Point mutations in a minibinder against TsaE

The target is the tRNA threonylcarbamoyladenosine biosynthesis protein TsaE from the PVC group of bacteria.

Target sequence: MKTRIVRTGSPAETRQIARRLAQRLGAGAVVALYGPLGAGKTEFVRGAARGLDVREVVRSPGYTLINEYRGRVPVFHVDFYRIGSESEMATLGVEEYLECGGVLFIEWAERGEGILPESAIRIRFFPGEHENERVLEIEPDPWAEGE

Starting binder sequence: NEEKEVFKEAIERIEKAAEELFEKEDEKELKELVIFFMWAVEDVIDENEEILSKETKKLLLKGADRFSKGFATFEEFKKAAKEFIEELKEKLNQ

A model of the two together, with the target as the first chain:
């Protein structure tokens, strides 16, 4: 298993990397996003959704908990920070979304690590040296063997 | 030259996208219209990743970042989009 380190200098660069990653995703893929508020997780989901041919504006789920979009496959966007309890997670049936054949993006994944499949792509966001820079640690590396 | 032809076609696509969005002139939807323009620019980057030079991609990315910040009025958006397209055309002719 290989980890890829990606450095981006702006939101547009983060969206482009996310788009490229999402183009490699198949039905049933889970992408788990780790990092604090403002780290770039939602910008990543915006770019990734475009890579899955979503033509709708992607918003943070807010109080709706899970947003659904139509791309070349169904795209689900969930924010675990805003899910208040393990009981609420169970009631939402997040596991059923994992089984539906779409692609699932999970913000604040550290709050629900136990429900993630082993095959999940885990992305950790860190600040870079400059204000607009981000460092993304991506495991497993979706571009292994190529670019 | 393949890159120059691809870049020319990309500019035409961005320009057409701008024209379609300008026709709407809907201040209520300004935020979404700006996002759609930004997507047109980012689509060009993604679709031509392997052909466009690093310098050309950097110029396009700078534009995408500018538009993602939004605009207060539709007229400011139109002016910025027209200026960006002219900047791209100037680069093409270098």
């Amino acid at each position: 298993m290989k980890t890829r380190i990606v450095r981006t200098g702006s939101p547009a660069e983060t969206r482009q990397i996310a788009r490229r990653l999402a183009q490699r995703l198949g039905a049933g893929a889970v992408v788990a996003l780790y990092g604090p508020l403002g780290a770039g997780k939602t910008e990543f989901v915006r770019g990734a959704a475009r890579g899955l041919d979503v033509r709708e504006v992607v918003r943070s789920p807010g109080y709706t908990l899970i947003n659904e979009y139509r791309g070349r496959v169904p795209v689900f966007h969930v924010d675990f920070y805003r899910i208040g309890s393990e009981s609420e997670m169970a009631t939402l049936g997040v596991e059923e979304y994992l089984e539906c054949g779409g692609v699932l993006f999970i913000e604040w994944a550290e709050r629900g690590e136990g429900i993630l499949p082993e095959s999940a792509i885990r992305i950790r966001f860190f600040p870079g040296e400059h204000e607009n820079e981000r460092v993304l640690e991506i495991e497993p590396d979706p571009w292994a063997e190529g670019e | 030259n393949e890159e120059k032809e691809v870049f020319k076609e990309a500019i035409e696509r961005i320009e057409k996208a701008a024209e379609e969005l300008f026709e709407k002139e809907d201040e209520k939807e300004l935020k979404e219209l700006v996002i759609f323009f930004m997507w047109a620019v980012e689509d060009v980057i993604d679709e031509n990743e392997e052909i466009l030079s690093k310098e050309t991609k950097k110029l396009l990315l700078k534009g995408a970042d500018r538009f993602s910040k939004g605009f207060a009025t539709f007229e400011e958006f139109k002016k910025a989009a027209k200026e960006f397209i002219e900047e791209l055309k100037e680069k093409l002719n270098q």

Every structure, contact and outcome below comes from a structure prediction model; no assay has measured whether any of these proteins bind.

1. Our calculations indicate that p.Glu9Lys together with p.Met38Glu favors complex formation with the target, and the double mutant becomes the new parent. Position 38 is on the binder's helix 2, where Met38 packs against target Arg15. Glu38 forms a salt bridge with that arginine instead, and binder Glu49 now packs on target Arg20. An acid probably suits the basic Arg15 better than a neutral side chain does. Residue 9, on helix 1, has no steady target contact before or after, so any contribution from it is unexplained.

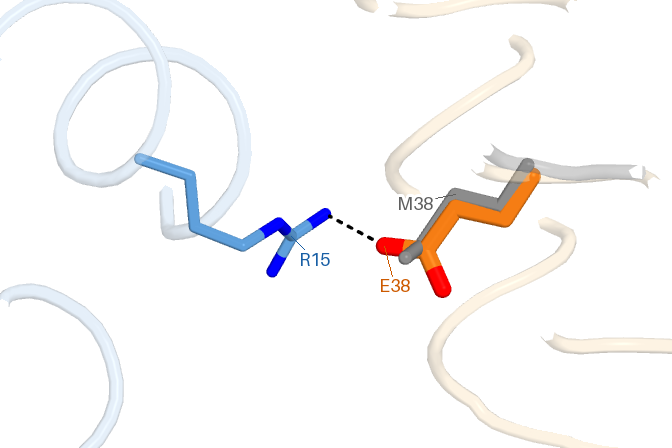
Close-up of p.Met38Glu near target Arg15, with the old side chain in gray, the new one in orange and the target residue in blue. The close-ups each come from a single predicted structure, whose polar contacts are dashed; the description keeps to bonds found in a majority of the models.

2. Scored: p.Glu42Arg with p.Glu49Leu. Predicted verdict: loss, and a large one, so the parent stays. Both residues are on helix 2. In the parent, Glu42 forms a salt bridge with target Arg15 and its backbone hydrogen-bonds to Gln16, while Glu49 packs on and pairs with Arg20. The model finds no reliable placement for the mutant, so its new contacts cannot be read. Replacing two acids that face arginines, one of them with a base, plausibly costs attraction, but this pair does not show which mutation matters more.

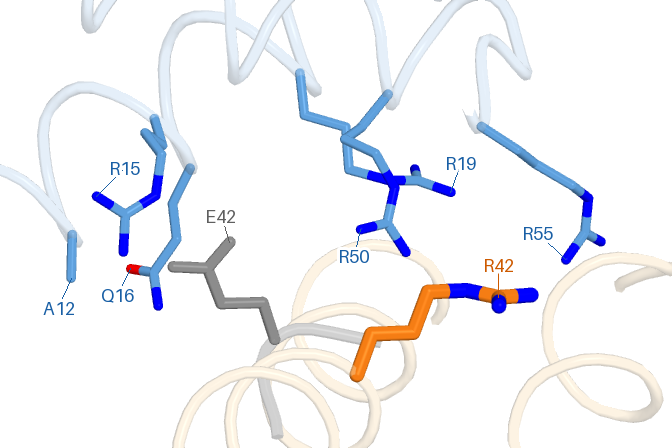
Close-up of p.Glu42Arg, with target Ala12, Arg15, Gln16, Arg19, Arg50 and Arg55 drawn.

3. In the p.Glu19Lys, p.Phe36Tyr variant, the interaction with the target is predicted to be strengthened, and this mutant becomes the parent. Residue 19 is on helix 1 and residue 36 on helix 2. Neither the old side chains nor the new ones make a steady target contact, so the contacts do not explain the gain, and the two mutations cannot be separated.

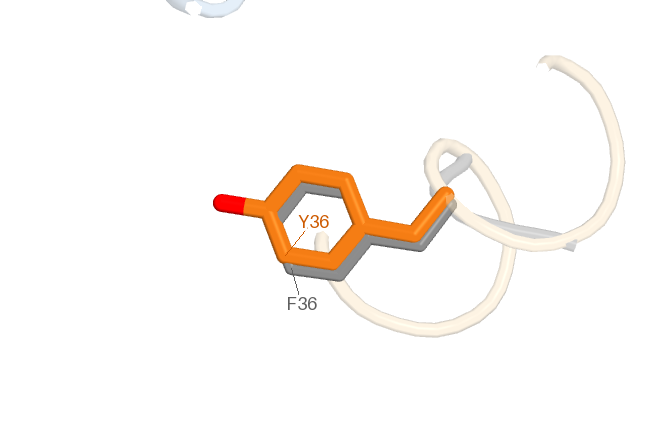
Close-up of p.Phe36Tyr, with no target residue close enough to be drawn.

4. In this binder, p.Glu38Asp plus p.Glu49Lys is not predicted to alter binding appreciably, and the parent is kept. Asp38 retains the negative charge but, being shorter, makes only marginal contact with target Arg15, where Glu38 had a salt bridge. Lys49 still packs on target Arg20 despite bringing a like charge near it. Binder Ser68 gains a hydrogen bond to Arg15, which may offset part of what is lost.

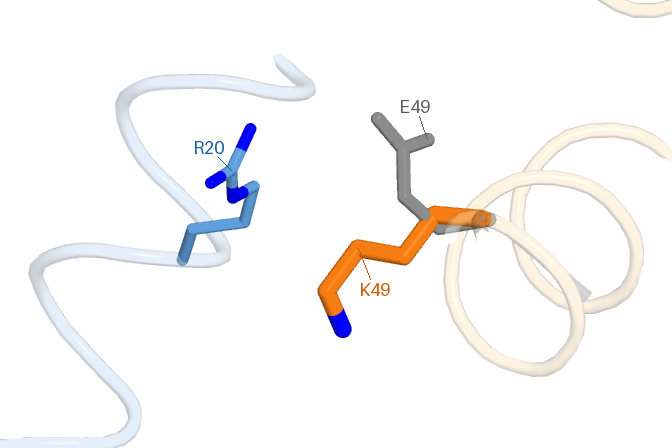
Close-up of p.Glu49Lys near target Arg20.

5. Taken as a pair, p.Glu38Asp and p.Glu42Leu may well bind the target much less tightly than the parent, which stays in place. The parent's Glu38 and Glu42 both form salt bridges with target Arg15, and the backbone of Glu42 also hydrogen-bonds to Gln16. The predicted pose of the mutant is too uncertain to show what replaces them. Asp38 is tolerated in mutant 4, so suspicion falls on Leu42, which has no charge to offer Arg15.

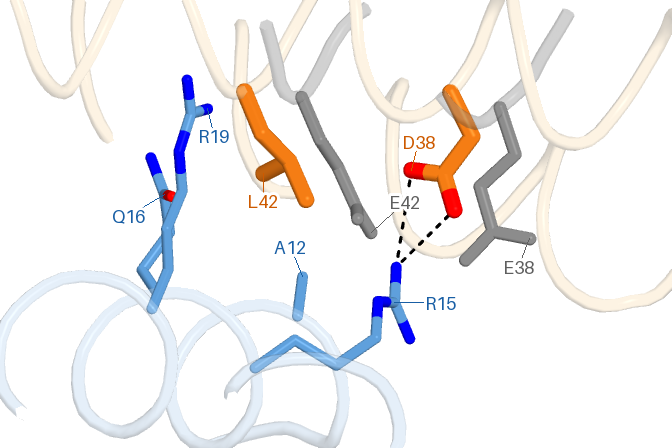
Close-up of p.Glu42Leu and p.Glu38Asp, with target Ala12, Arg15, Gln16 and Arg19 drawn.

6. Our calculations indicate that p.Glu32Ile with p.Glu49Trp is neutral toward complex formation with the target; the parent is unchanged. Ile32, on helix 2, makes only a glancing contact with target Val57, where Glu32 had nothing steady. Trp49 packs on Gln16 as well as Arg20, and the neighboring binder residue Glu50 picks up a salt bridge with Arg20. The larger aromatic surface and the new ion pair may compensate for the acid removed at 49.

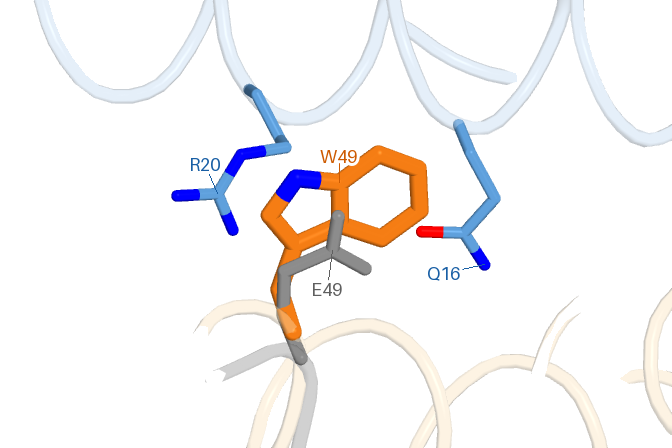
Close-up of p.Glu49Trp, with target Gln16 and Arg20 drawn.

7. Scored: p.Trp39His. Predicted verdict: loss, again large, and the parent remains. Trp39, on helix 2, packs across target Arg50, Arg55, Glu56 and Val57. With histidine there, the model no longer commits to a binding pose. Histidine is smaller and more polar, so it probably cannot cover the same surface, and any positive charge it carries would be unwelcome beside two arginines. As a single mutation, this result belongs to position 39 alone.

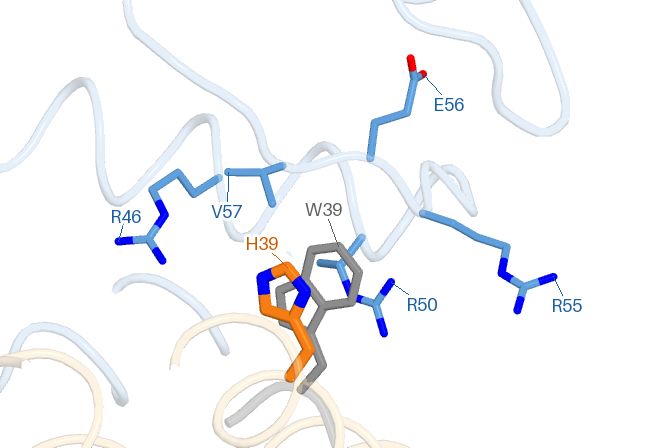
Close-up of p.Trp39His, with target Arg46, Arg50, Arg55, Glu56 and Val57 drawn.

8. In the p.Lys16Glu, p.Lys19Asp variant, the interaction with the target is predicted to be greatly weakened, and the parent is retained. Both positions are on helix 1, and neither has a steady target contact in the parent or the mutant. The pair swaps two positive charges for two negative ones, but the contacts give no reason for so large an effect.

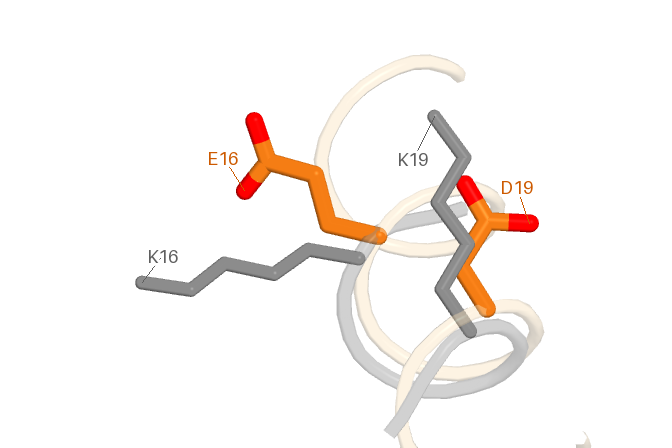
Close-up of p.Lys16Glu and p.Lys19Asp, with no target residue close enough to be drawn.

9. In this binder, p.Glu49Arg combined with p.Ala64Met is predicted to reduce binding, and the parent holds. Arg49 places a like charge close to target Arg20. Met64, on helix 3, packs on Ala12, which Ala64 only grazed. Meanwhile Asp65 of the binder loses its hydrogen bonds to Ser10 and the backbone of Ala12, along with its packing on Ala12. New contacts from Glu32 to Arg59 and from Tyr36 to Val57 do not make up for this. The larger Met64 may displace its neighbor Asp65, though the pair leaves that unproven.

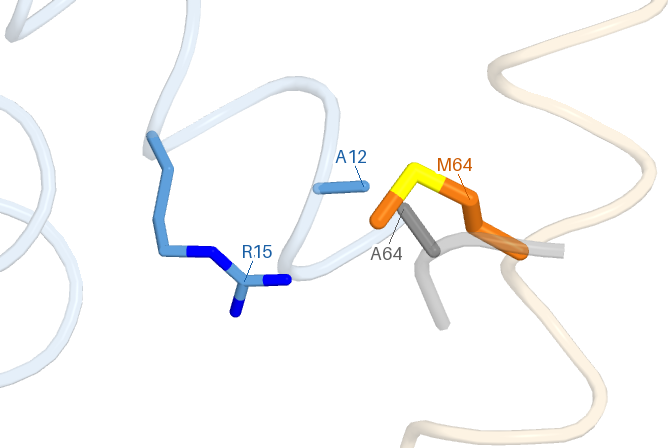
Close-up of p.Ala64Met, with target Ala12 and Arg15 drawn.

10. Taken together, p.Asp43Glu and p.Glu49Gly may well bind the target far less tightly than the parent, which is kept. Asp43, on helix 2, forms salt bridges with target Arg19 and Arg50; Glu49 packs on Arg20. No trustworthy pose emerges for the mutant. Glu43 keeps the charge on a longer side chain, which may not fit between the two arginines, but Gly49 also removes a side chain and could share the blame.

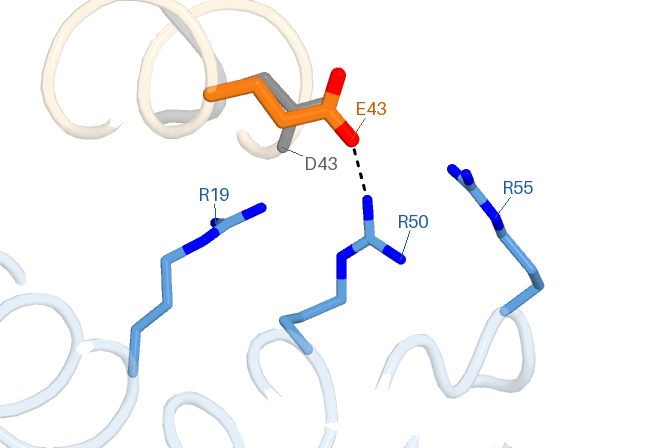
Close-up of p.Asp43Glu, with target Arg19, Arg50 and Arg55 drawn.

11. Our calculations indicate that p.Glu49Trp with p.Asp65Leu strongly disfavors complex formation with the target, and the parent stands. Asp65, on helix 3, hydrogen-bonds to target Ser10 and to the backbone of Ala12, and packs on Ala12. Leucine cannot make those hydrogen bonds through its side chain. The mutant's pose is unresolved, but Trp49 is tolerated in mutant 6, so Leu65 is the likelier cause.

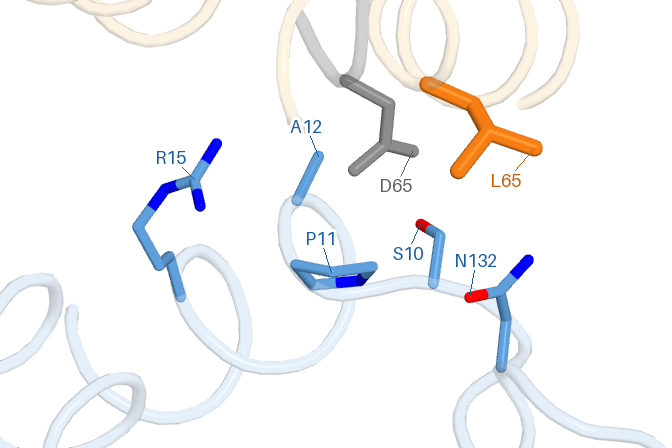
Close-up of p.Asp65Leu, with target Ser10, Pro11, Ala12, Arg15 and Asn132 drawn.

12. Scored: p.Glu38Asp with p.Glu42Ser. Predicted verdict: a large loss, leaving the parent as it was. The parent has two glutamates paired with target Arg15; here one is shortened and the other becomes a small, uncharged serine. The model cannot place this mutant with confidence. Losing the charge at 42 is a plausible reason, as with Leu42, but the pair does not prove it.

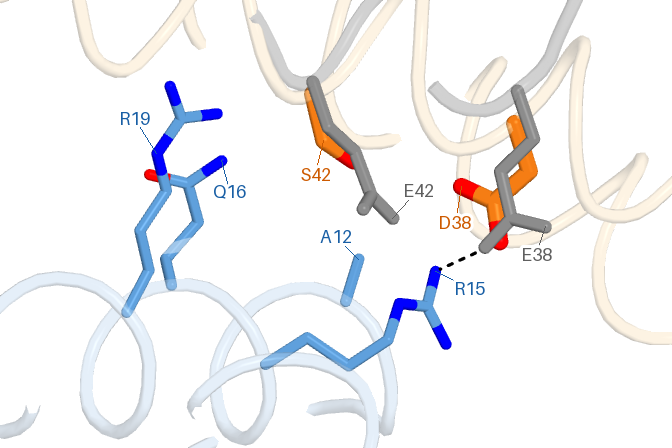
Close-up of p.Glu42Ser and p.Glu38Asp, with target Ala12, Arg15, Gln16 and Arg19 drawn.

13. In the p.Ile45Leu, p.Asp46Trp variant, the interaction with the target is predicted to be weakened, and the parent carries on. Both residues are on helix 2. Leu45 touches target Gln16 only slightly, where Ile45 packs on it. Trp46 packs on Arg19, Arg20 and Gln23 but gives up Asp46's salt bridges with both arginines and its hydrogen bond to Gln23. The backbone hydrogen bond from Glu42 to Gln16 also disappears. The poorer contact with Gln16 may contribute, but the two mutations are not separated.

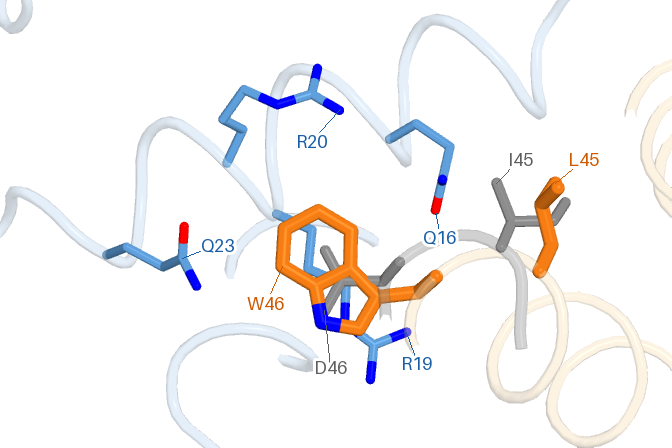
Close-up of p.Asp46Trp and p.Ile45Leu, with target Gln16, Arg19, Arg20 and Gln23 drawn.

14. In this binder, p.Glu42Ser is predicted to reduce binding sharply, and the parent stays. This is the serine of mutant 12 without the change at 38, so the substitution at 42 is enough by itself for a large loss. Glu42's salt bridge with target Arg15 is one that serine cannot form, which probably matters, although the mutant's own pose is not dependable.

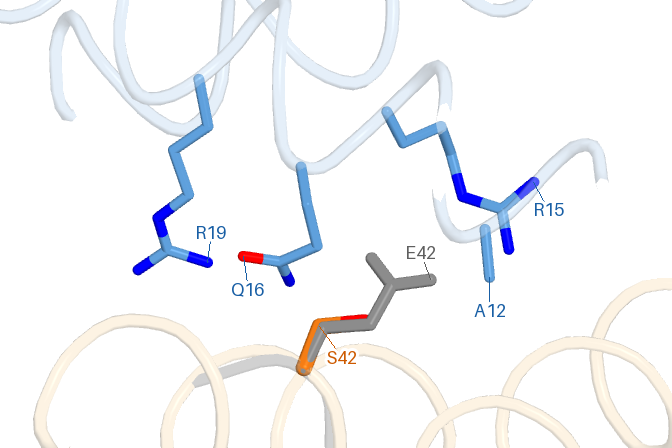
Close-up of p.Glu42Ser, laid onto the earlier design's pose, with target Ala12, Arg15, Gln16 and Arg19 drawn.

15. Taken alone, the p.Asp46Phe variant may well bind the target more tightly than the parent, and it becomes the new parent. Phe46 gives up Asp46's salt bridges with target Arg19 and Arg20 and its hydrogen bond to Gln23. In return it packs on all three residues, and its backbone hydrogen-bonds to Arg20. Broad aromatic packing probably outweighs the lost charge here. Trp46 packs on the same residues in mutant 13, so the contacts at 46 alone do not explain why that mutant fares worse; its Leu45 may be involved.

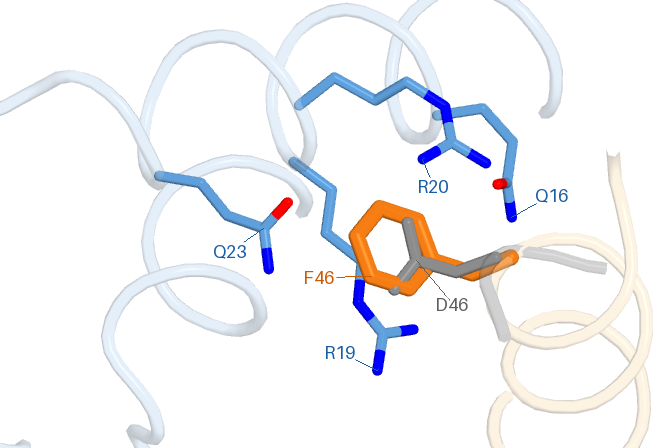
Close-up of p.Asp46Phe, with target Gln16, Arg19, Arg20 and Gln23 drawn.

16. Our calculations indicate that p.Glu42Arg strongly disfavors complex formation with the target, so the parent is kept. Tested here without a partner, arginine at 42 is sufficient for a large loss. It replaces an acid that pairs with target Arg15 with a side chain of the same charge as Arg15, and repulsion is the likely result. The model gives no firm pose in which to check this.

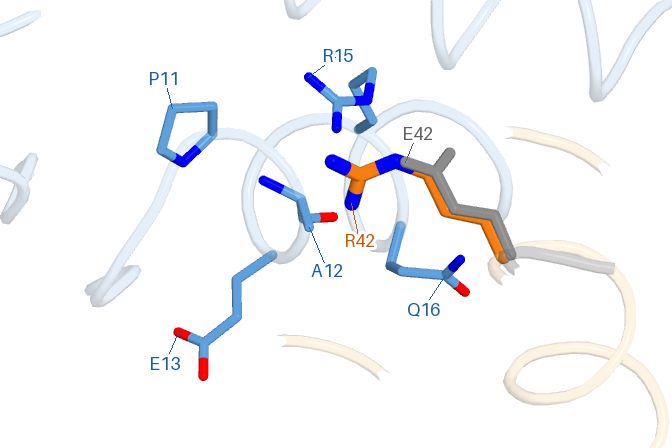
Close-up of p.Glu42Arg, laid onto the earlier design's pose, with target Pro11, Ala12, Glu13, Arg15 and Gln16 drawn.

The best design is therefore the mutant from paragraph 15, which carries p.Glu9Lys, p.Glu19Lys, p.Phe36Tyr, p.Met38Glu and p.Asp46Phe. It is predicted to be far better than the starting binder, with a confidently modelled interface.

Final binder sequence: NEEKEVFKKAIERIEKAAKELFEKEDEKELKELVIYFEWAVEDVIFENEEILSKETKKLLLKGADRFSKGFATFEEFKKAAKEFIEELKEKLNQ

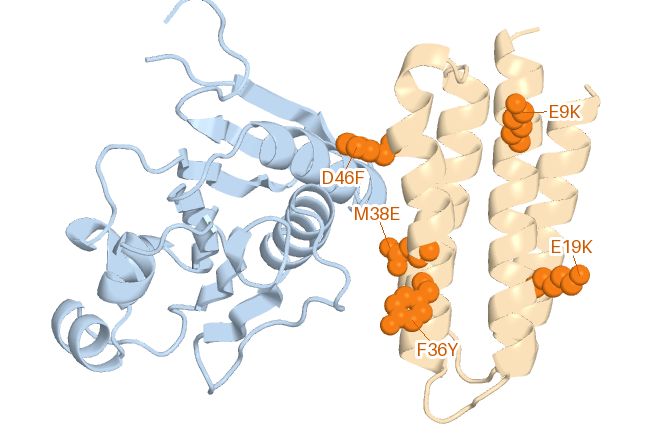
The whole final complex, with the target in pale blue, the binder in pale orange and the side chains that differ from the start as orange spheres.

What this target wants, as far as the predictions show, is a binder helix that answers a cluster of arginines with acids and broad aromatic surface. Helix 2 carries most of the interface. Position 42 is the clearest case: the predictions favor glutamate, facing Arg15, and both serine and arginine fail there on their own. Position 39 favors tryptophan, packed over Arg50, Arg55, Glu56 and Val57, and histidine is a poor substitute. At 38 an acid facing Arg15 looks best, and aspartate seems tolerable. At 46, phenylalanine against Arg19, Arg20 and Gln23 is favored over aspartate; tryptophan remains undecided because it arrived with Leu45.

Other lessons are less certain. Asp43, paired with Arg19 and Arg50, and Asp65 on helix 3, bonded to Ser10 and Ala12, look worth keeping, but each was changed only alongside position 49. That position is more forgiving: lysine and tryptophan there each appear in a neutral pair. Ile35, on Val57, and Leu61, on Ala12 and Glu13, add nonpolar packing but were never varied. The predictions advise against removing the acid at 42, shrinking the aromatic at 39, or making Lys16 and Lys19 acidic together, even though the contacts do not explain that last effect.